# A nanobody against a VapC family toxin

We start from a nanobody of 112 residues that sits against a largely helical face of its target, a VapC family toxin of a type II toxin-antitoxin system from Cytophagales.

Target sequence: MTLMRLWMISRTICKCMKYLLDMHVLLWLLEDDTLIPVETLINLKKPVNRLSVSIVSIWEIGIKQSLGKLSLTRSIQDIINELPNLSIALMPILPTHIIELTKLPFHHHDPFDRLLIAQSLSEGLTVVSKDAYFPLYSISVKWK

Starting nanobody: EVQLVESGGGLVQAGGSLRLSCVASGIPISLTAMAWYRQPPGNERDWVATIFMFLLEYADSVKGRFTVSRDNAKNTLYLQMNSLEPEDTATYYCWDNILKIWGQGTLVTVSS

Predicted complex (target, then binder):
């Protein structure tokens, strides 16, 4: 009984977290991770944790870069090619994400944010973002 | 340089219709999320409608009366406003969500 209890406690402590990064967190991980809170950064770097980024965030980066509004030394192709090296999965938009989006309340009206929220709900992910609007939704948010 | 220029505002009687235009320069509107907001006199800016890819979203107060659309060849966003009410009186603004920029606005006045 005592050994079984210790075994169960050990298994609970080793739970895997599944994170969805917003665009800014992705860029900070690539360029300057000192902009990410230390506790959050430690969690993002744990090998047991799973990281993902939405194709919508790649879309936003691509547009801003093509307009000269984003100061990156990397091309969009280089960013995409580095995702596997950082163990970051690239998540497409699925029909289930769109269905979830139609159910969301309007705490704010940013469609990129609302799509990330819908994806996090549909896929059981914790959003990593500094944005103050995300905690207003019934989702898990990591920033600190 | 990216610019948004609204036009088409004016005075209209209640129950009437009006179409607003927003001409965008420096950003292809087909690739971004575009929105209409309105600011009634003495009030905050309120969201009206968004167009992003194939998704159209409307504030409850305008559903069934307003239609957002775009013409990619003219790089122009539209707001068709039907069954106008005095409460629709506001300055209407075009908004680009990626660059977080506003147009200068166009005034719509709905008389009773």
């Amino acid at each position: 009984m005592t050994l079984m209890r210790l075994w169960m406690i050990s298994r609970t402590i080793c739970k895997c977290m599944k994170y969805l990064l917003d665009m800014h967190v992705l860029l900070w991980l690539l360029e300057d991770d000192t902009l990410i809170p230390v506790e959050t950064l430690i969690n993002l770097k744990k090998p047991v944790n799973r990281l993902s980024v939405s194709i919508v965030s790649i879309w936003e980066i691509g547009i801003k870069q093509s307009l000269g509004k984003l100061s990156l030394t990397r091309s969009i192709q280089d960013i995409i090619n580095e995702l596997p090296n950082l163990s970051i999965a690239l998540m497409p938009i699925l029909p289930t994400h769109i269905i979830e989006l139609t159910k969301l309340p309007f705490h704010h009206h940013d469609p990129f944010d609302r799509l990330l929220i819908a994806q996090s709900l549909s896929e059981g992910l914790t959003v990593v973002s500094k944005d103050a609007y995300f905690p207003l939704y019934s989702i898990s948010v990591k920033w600190k | 340089e990216v610019q948004l220029v609204e036009s088409g505002g004016g005075l209209v009687q209640a129950g009437g219709s009006l179409r607003l235009s927003c001409v965008a320069s420096g950003i292809p509107i087909s690739l971004t999320a575009m929105a209409w907001y309105r600011q009634p006199p003495g009030n905050e800016r309120d969201w009206v409608a968004t167009i992003f890819m194939f998704l159209l979203e409307y504030a409850d107060s305008v559903k069934g009366r307003f239609t957002v659309s775009r013409d990619n060849a003219k790089n122009t966003l539209y707001l068709q406003m039907n069954s106008l009410e005095p409460e629709d009186t506001a300055t209407y603004y075009c908004w680009d969500n990626i660059l977080k920029i506003w147009g200068q606005g166009t005034l719509v006045t709905v008389s009773s």

Numbering runs sequentially along each chain, without an antibody scheme. Every structure here is computed, and so is every verdict on whether binding rises, falls or holds; nothing is measured.

All three binding loops take part. In CDR1, Ile27 rests on the target's Leu67, Leu31 meets its Ile63 and makes a backbone hydrogen bond to its Trp59, and Ala33 faces its Pro111 and Phe112. In CDR2, Phe52 shares that pair, while Met53, Phe54 and Leu55 lie against the target's Trp59, Ile98 and Leu101, respectively. Glu57 forms a salt bridge with the target's Arg114.

In CDR3, Asn97 touches the target's Phe112, the binder's Ile98 lies along the helix carrying Ile63 and Lys64, Leu99 reaches Leu67 and Lys69, and Lys100 pairs with Asp110. From the framework, Trp47 covers the target's Phe106 and His109.

We compare each design with the reference, meaning the best design so far, which is initially this one.

## Around the target's Pro111 and Phe112

When Ala33 to Trp and Phe52 to Trp are introduced together, predicted binding declines sharply. Both original side chains lean on the target's Pro111 and Phe112, and the new design cannot be placed reliably enough to read its contacts. Two bulky indole rings aimed at one small patch plausibly overcrowd it, though we cannot say which matters more. We keep the starting design.

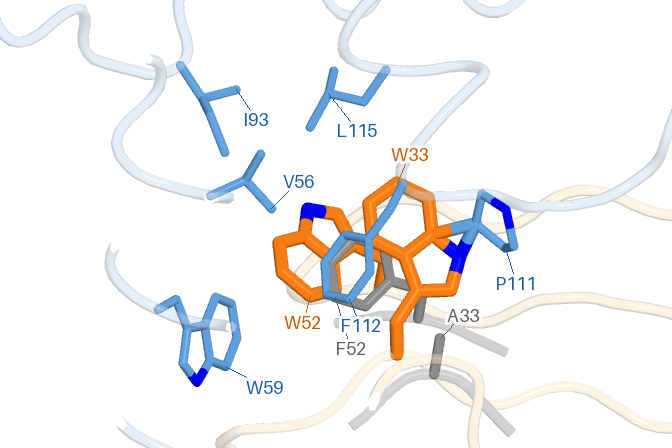
Ala33 to Trp and Phe52 to Trp near Trp59, Pro111 and Phe112, with old side chains in gray, new ones in orange and target residues in blue. Throughout, dashed lines are the polar contacts of just the one model drawn; a bond that most other predictions lack is treated as absent in the text.

In the design with Leu31 to Ile, Phe52 to Met and Asn97 to Phe, the modelled bond with the target is stronger than in the reference. Ile31 keeps the contacts that leucine made. The flexible Met52 retains the target's Pro111 and Phe112 and also reaches its Trp59. Where Asn97 touched only Phe112, the ring of Phe97 spreads along the target's loop from His109 to Phe112.

Ala33 loses contact with Pro111, but the broader nonpolar coverage probably outweighs that. The credit belongs to the substitutions as a group, and all three go into the new reference.

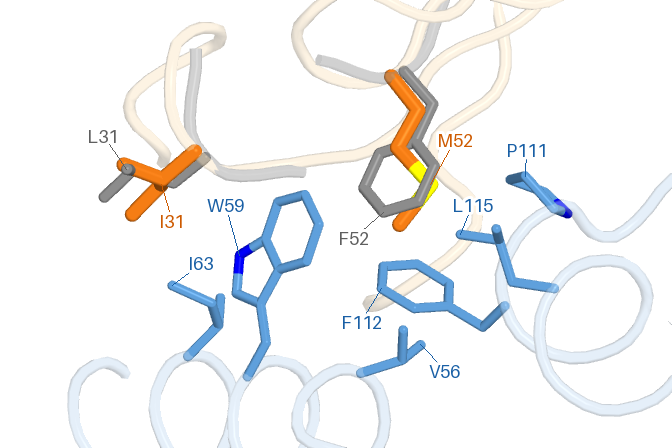
Phe52 to Met and Leu31 to Ile, shown with the target's Trp59, Ile63, Pro111 and Phe112.

## The helical surface and its neighboring loops

With Ile31 to Val, Phe54 to Asn and Leu55 to Gly, affinity will probably decrease. Valine preserves the hydrogen bond to the target's Trp59 and the contact with its Ile63. CDR2 changes more: Asn54 lets go of the target's Ile98, and Gly55 has no side chain to offer its Leu101. The binder's Thr50 also leaves Pro111, and the Glu57 salt bridge disappears. A general loosening of CDR2 is the likely explanation, and the reference stands.

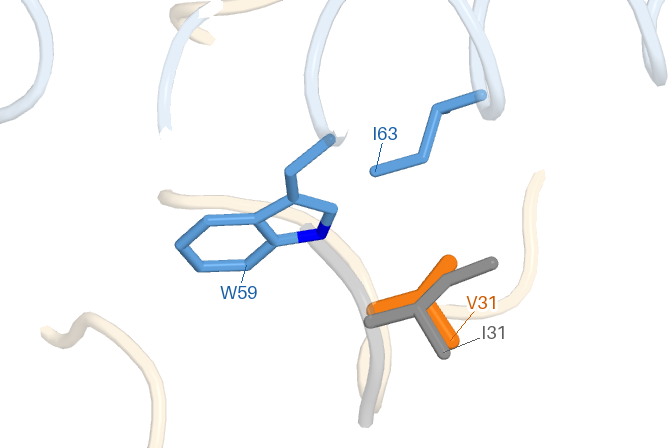
Ile31 to Val beside the target's Trp59 and Ile63.

The affinity of a design with Ile31 to Leu, Glu57 to Asn and Phe97 to Ser is estimated to be far lower than that of the reference. No dependable binding arrangement emerges, so we must reason from what is removed. Neutral asparagine cannot replace glutamate in a salt bridge with the target's Arg114, and serine is too small to cover the loop around Pro111 as phenylalanine does. Leu31, already present at the start, is the less likely cause.

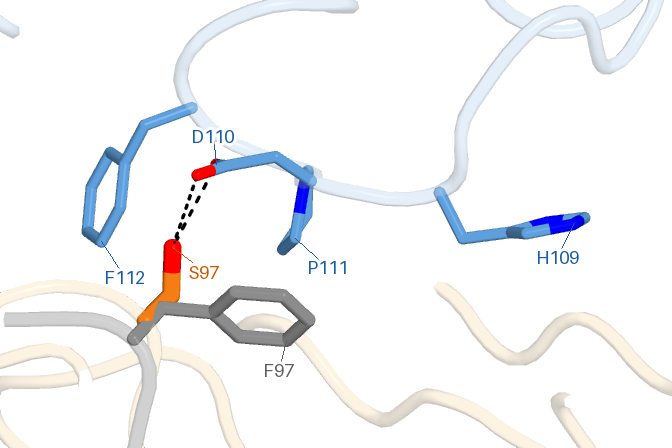
Phe97 to Ser next to the target's His109, Asp110, Pro111 and Phe112.

According to the prediction, Ile27 to Phe with Leu55 to Glu makes the binder much worse at holding the target. The original residues each meet a target leucine, Leu67 and Leu101 respectively, and the model finds no convincing fit for their replacements. A carboxylate pays heavily for leaving water to sit against a nonpolar surface, and a rigid ring may not fit where isoleucine does. Either could be responsible.

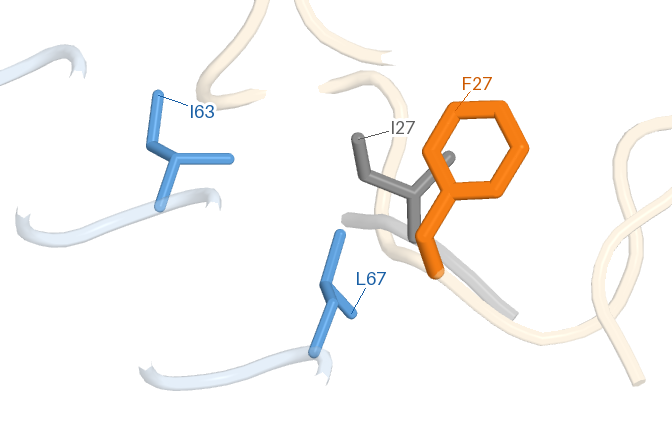
Ile27 to Phe, with the target's Ile63 and Leu67.

Combining Ile27 to Phe, Ile31 to Phe and Phe97 to Asn appears, in the calculation, to impair binding severely. Again the placement is too uncertain to give contacts. CDR1 now presents two aromatic rings where isoleucines met the target's Ile63 and Leu67, while CDR3 gives up its ring on the His109 loop. Crowding on one side and lost coverage on the other may both contribute.

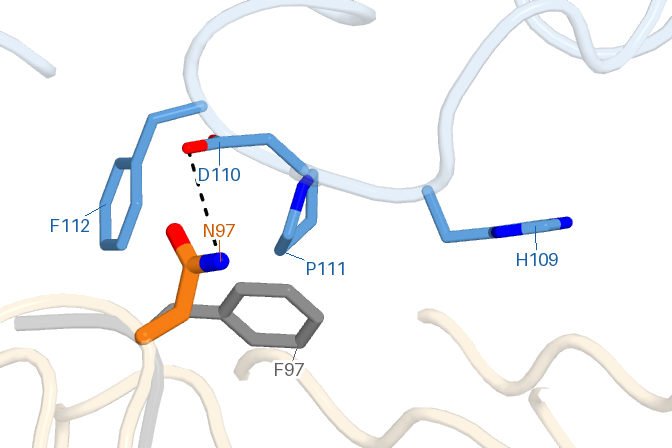
Phe97 to Asn against the target loop running from His109 to Phe112.

When Met53 to Phe and Ile98 to Lys enter the reference, predicted binding declines. Phe53 stays against the target's Trp59, as methionine did. Lys98 keeps the target's Ile63 and Phe112, loses its Lys64, and gains a salt bridge with its Glu60. Notice that a new ion pair does not guarantee a gain. Holding a charge near nonpolar residues and another lysine may cost more than the pair returns, although the ring at 53 could also be at fault.

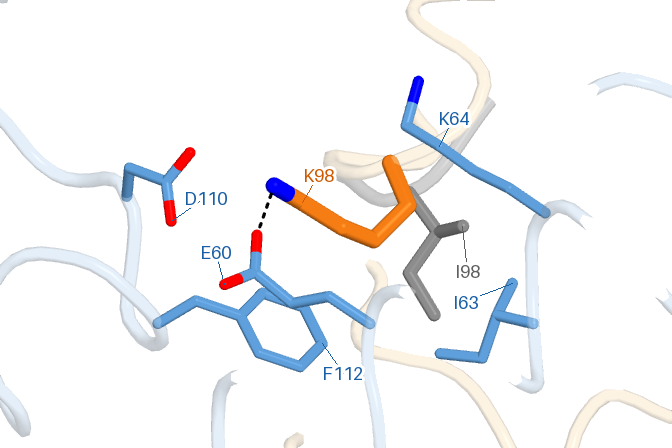
Ile98 to Lys among the target's Glu60, Ile63, Lys64 and Phe112.

In the design carrying Ile29 to Val and Leu55 to Ile, the computed bond is stronger than in the reference. Position 29 has no lasting contact with the target in either form. At 55, leucine touched the target's Leu101, whereas isoleucine spans both its Ile98 and Leu101. Phe97 slips off Phe112 along the way. The differently branched side chain at 55 may suit this hydrophobic patch better, but an indirect effect from Val29 remains possible. We carry both substitutions forward.

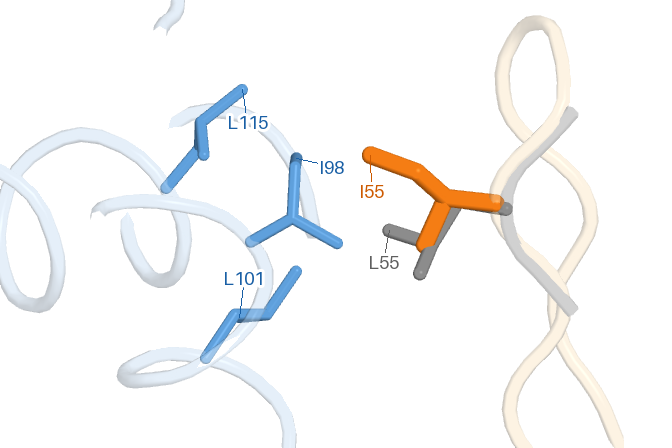
Leu55 to Ile facing the target's Ile98, Leu101 and Leu115.

## The Pro111 loop and Trp59

If we make Ala33 to Ser and Phe97 to Val, affinity will probably fall steeply. Ser33 touches the target's Phe112 just as alanine did, but brings a hydroxyl up to a nonpolar surface. Val97 contacts Pro111 and Phe112, and no longer reaches His109 or Asp110. Met53 picks up the target's Ile93, without rescuing the design. Shorter reach at 97 and added polarity at 33 are both reasonable suspects.

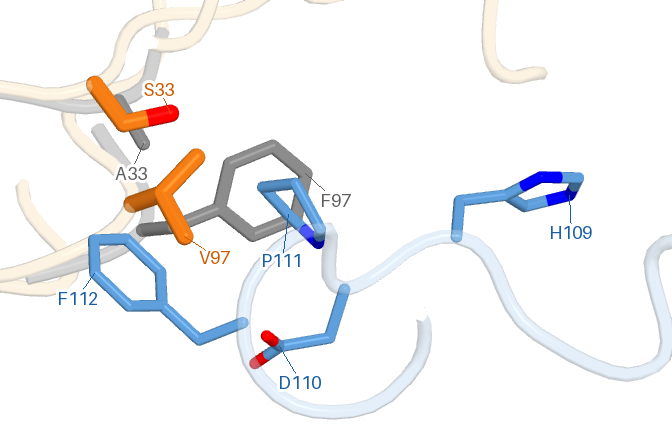
Phe97 to Val and Ala33 to Ser, with the target's His109, Asp110, Pro111 and Phe112.

With Ala33 to Pro and Met53 to Gly, affinity is estimated to be higher than that of the reference. Alanine met only the target's Phe112, and proline adds Pro111. Gly53 merely grazes Trp59, where methionine had rested against it, and Phe54 leaves the target's Ile98.

Yet Met52 and Ile55 both now reach the target's Leu115. Perhaps removing a side chain and freeing the backbone at 53 lets CDR2 settle closer, so that its neighbors fit better. This pair of substitutions joins the reference.

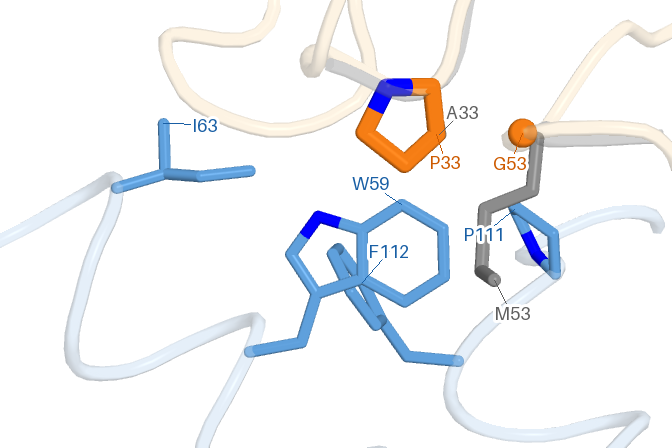
Ala33 to Pro and Met53 to Gly near the target's Trp59, Ile63, Pro111 and Phe112.

## The Leu67 side and the central patch

According to the prediction, Pro33 to Gly with Leu99 to Met leaves the binder about as good at holding the target. Methionine takes over leucine's contacts with the target's Leu67 and Lys69, as we might expect of a similar nonpolar side chain. Gly33 only brushes Pro111 and Phe112. Met52 and Ile55 lose the target's Leu115, and Ile55 loses its Ile98 too. The contacts do not explain why this costs so little. With no clear gain, the reference stays.

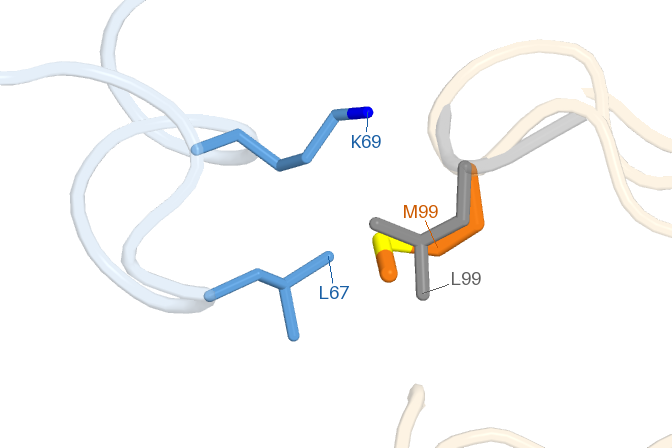
Leu99 to Met beside the target's Leu67 and Lys69.

Pro28 to Asp with Pro33 to Gly appears to have little effect on modelled binding. Pro28 scarcely met the target's Leu67, and aspartate makes no stable contact. Gly33 again sits lightly on Pro111 and Phe112, and the Leu115 contacts again go, while the binder's Ile98 gains the target's Glu60. Taken together, these two designs suggest that neither proline at 33 nor contact with Leu115 is essential. The reference is unchanged.

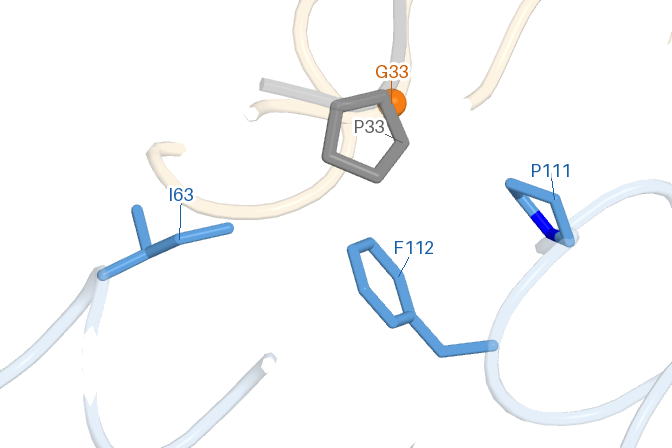
Pro33 to Gly, shown with the target's Ile63, Pro111 and Phe112.

When Phe97 to Asn and Leu99 to Met are introduced, predicted binding declines. Met99 again keeps the target's Leu67 and Lys69. Asn97 holds on to Pro111 but gives up His109 and Asp110, and Lys100 regains its salt bridge with Asp110. Since Met99 was tolerated earlier, the missing ring is the likelier cause, and the restored ion pair does not seem to make up for it.

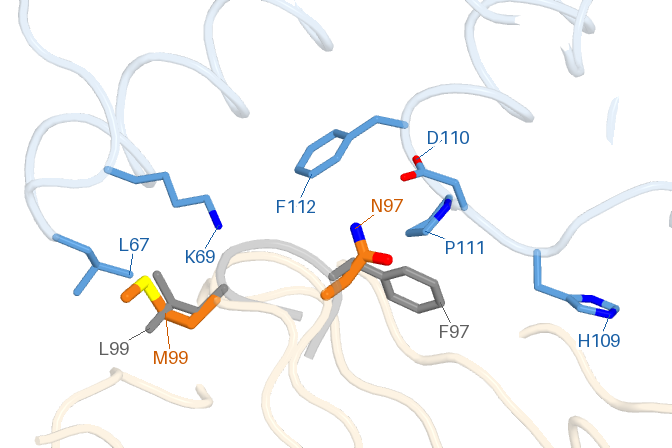
Phe97 to Asn and Leu99 to Met, with the target's Leu67, Lys69 and His109 to Phe112.

In the design with Ile27 to Val and Phe97 to Met, the bond is predicted to be far weaker than in the reference. Both substitutions look conservative, yet the model cannot settle on a complex. Valine may fall short of the target's Leu67, and methionine lacks the flat face that phenylalanine lays against His109, Asp110 and Pro111. Staying hydrophobic may not be enough when the shape changes.

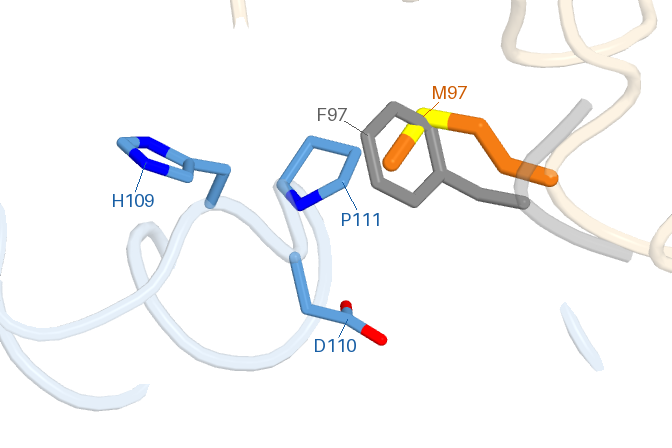
Phe97 to Met near the target's His109, Asp110 and Pro111.

## The helices and the His109 loop

Given Ile31 to Phe and Ile55 to Trp, affinity will probably drop a long way. Phe31 keeps the target's Ile63 and extends to its Ser66 and Leu67, but the backbone hydrogen bond to Trp59 is lost. Trp55 keeps the target's Ile98 and Leu101 and trades Leu115 for Thr102, while Met52 also leaves Leu115. The larger rings find new partners, but they plausibly prop the loops away from their earlier fit.

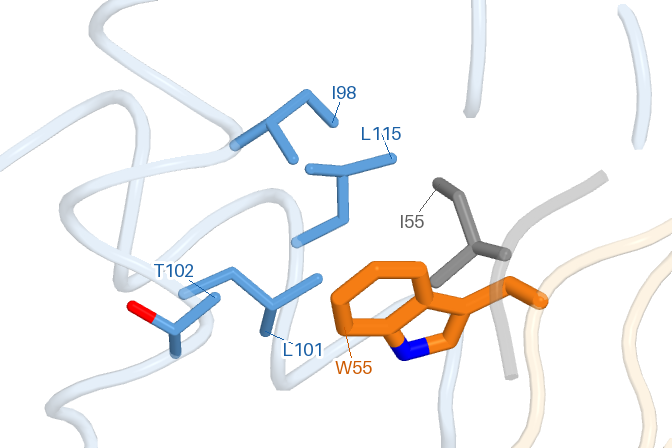
Ile55 to Trp among the target's Ile98, Leu101, Thr102 and Leu115.

For Gly26 to Lys with Phe97 to Asn, affinity is estimated to be lower than that of the reference. Position 26 only skims the target's Leu67, before and after. Asn97 again retains just Pro111, Lys100 pairs with Asp110, and Met52 and Ile55 lose Leu115. A similar decline with a different companion substitution strengthens the case for phenylalanine at 97.

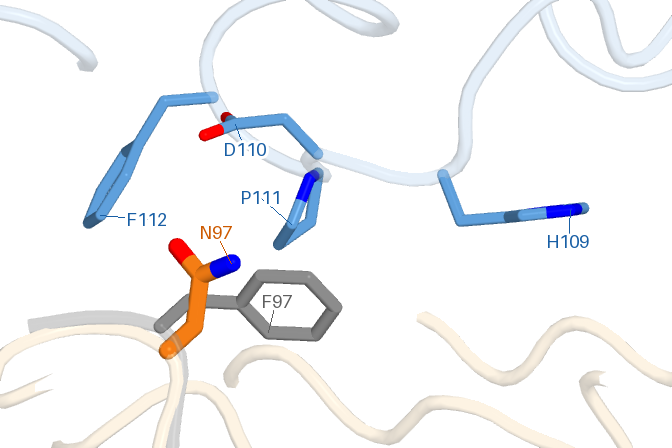
Phe97 to Asn, with the target's His109, Asp110, Pro111 and Phe112.

## The whole interface

The best design overall is the reference established by Ala33 to Pro and Met53 to Gly. It also carries Ile29 to Val, Leu31 to Ile, Phe52 to Met, Leu55 to Ile and Asn97 to Phe. It is predicted to bind far better than the starting nanobody, with moderate confidence in the modelled interface.

Its sequence: EVQLVESGGGLVQAGGSLRLSCVASGIPVSITPMAWYRQPPGNERDWVATIMGFILEYADSVKGRFTVSRDNAKNTLYLQMNSLEPEDTATYYCWDFILKIWGQGTLVTVSS

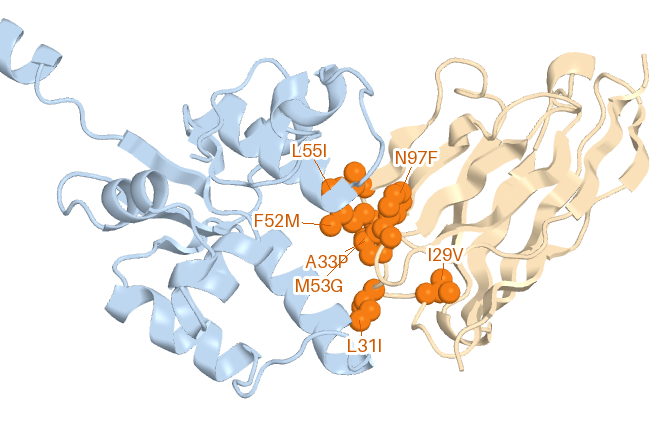
The whole final complex, with the target in pale blue, the binder in pale orange and the side chains that differ from the start as orange spheres.

So what does this target want? Because substitutions always come in groups, each preference is an inference, but the predictions favor a mostly nonpolar surface with carefully matched shapes. The clearest preference is for phenylalanine at binder position 97, against the target's His109, Asp110 and Pro111. Beside it, they favor flexible methionine at 52 and a compact residue, proline or glycine, at 33. Glycine at 53 belongs to the best combination.

Along the helices, they favor isoleucine at binder positions 27, 31, 55 and 98, with the backbone at 31 hydrogen bonded to the target's Trp59. Leucine or methionine serves at 99. The best design also keeps Glu57 paired with the target's Arg114, and framework Trp47 over its Phe106 and His109.

The predictions discourage bulky rings at 27, 31, 33 and 55, tryptophan at 52, charges at 55 or 98, and stripping away the side chain at 55. Above all, they favor keeping the ring at 97, even at the price of a nearby salt bridge.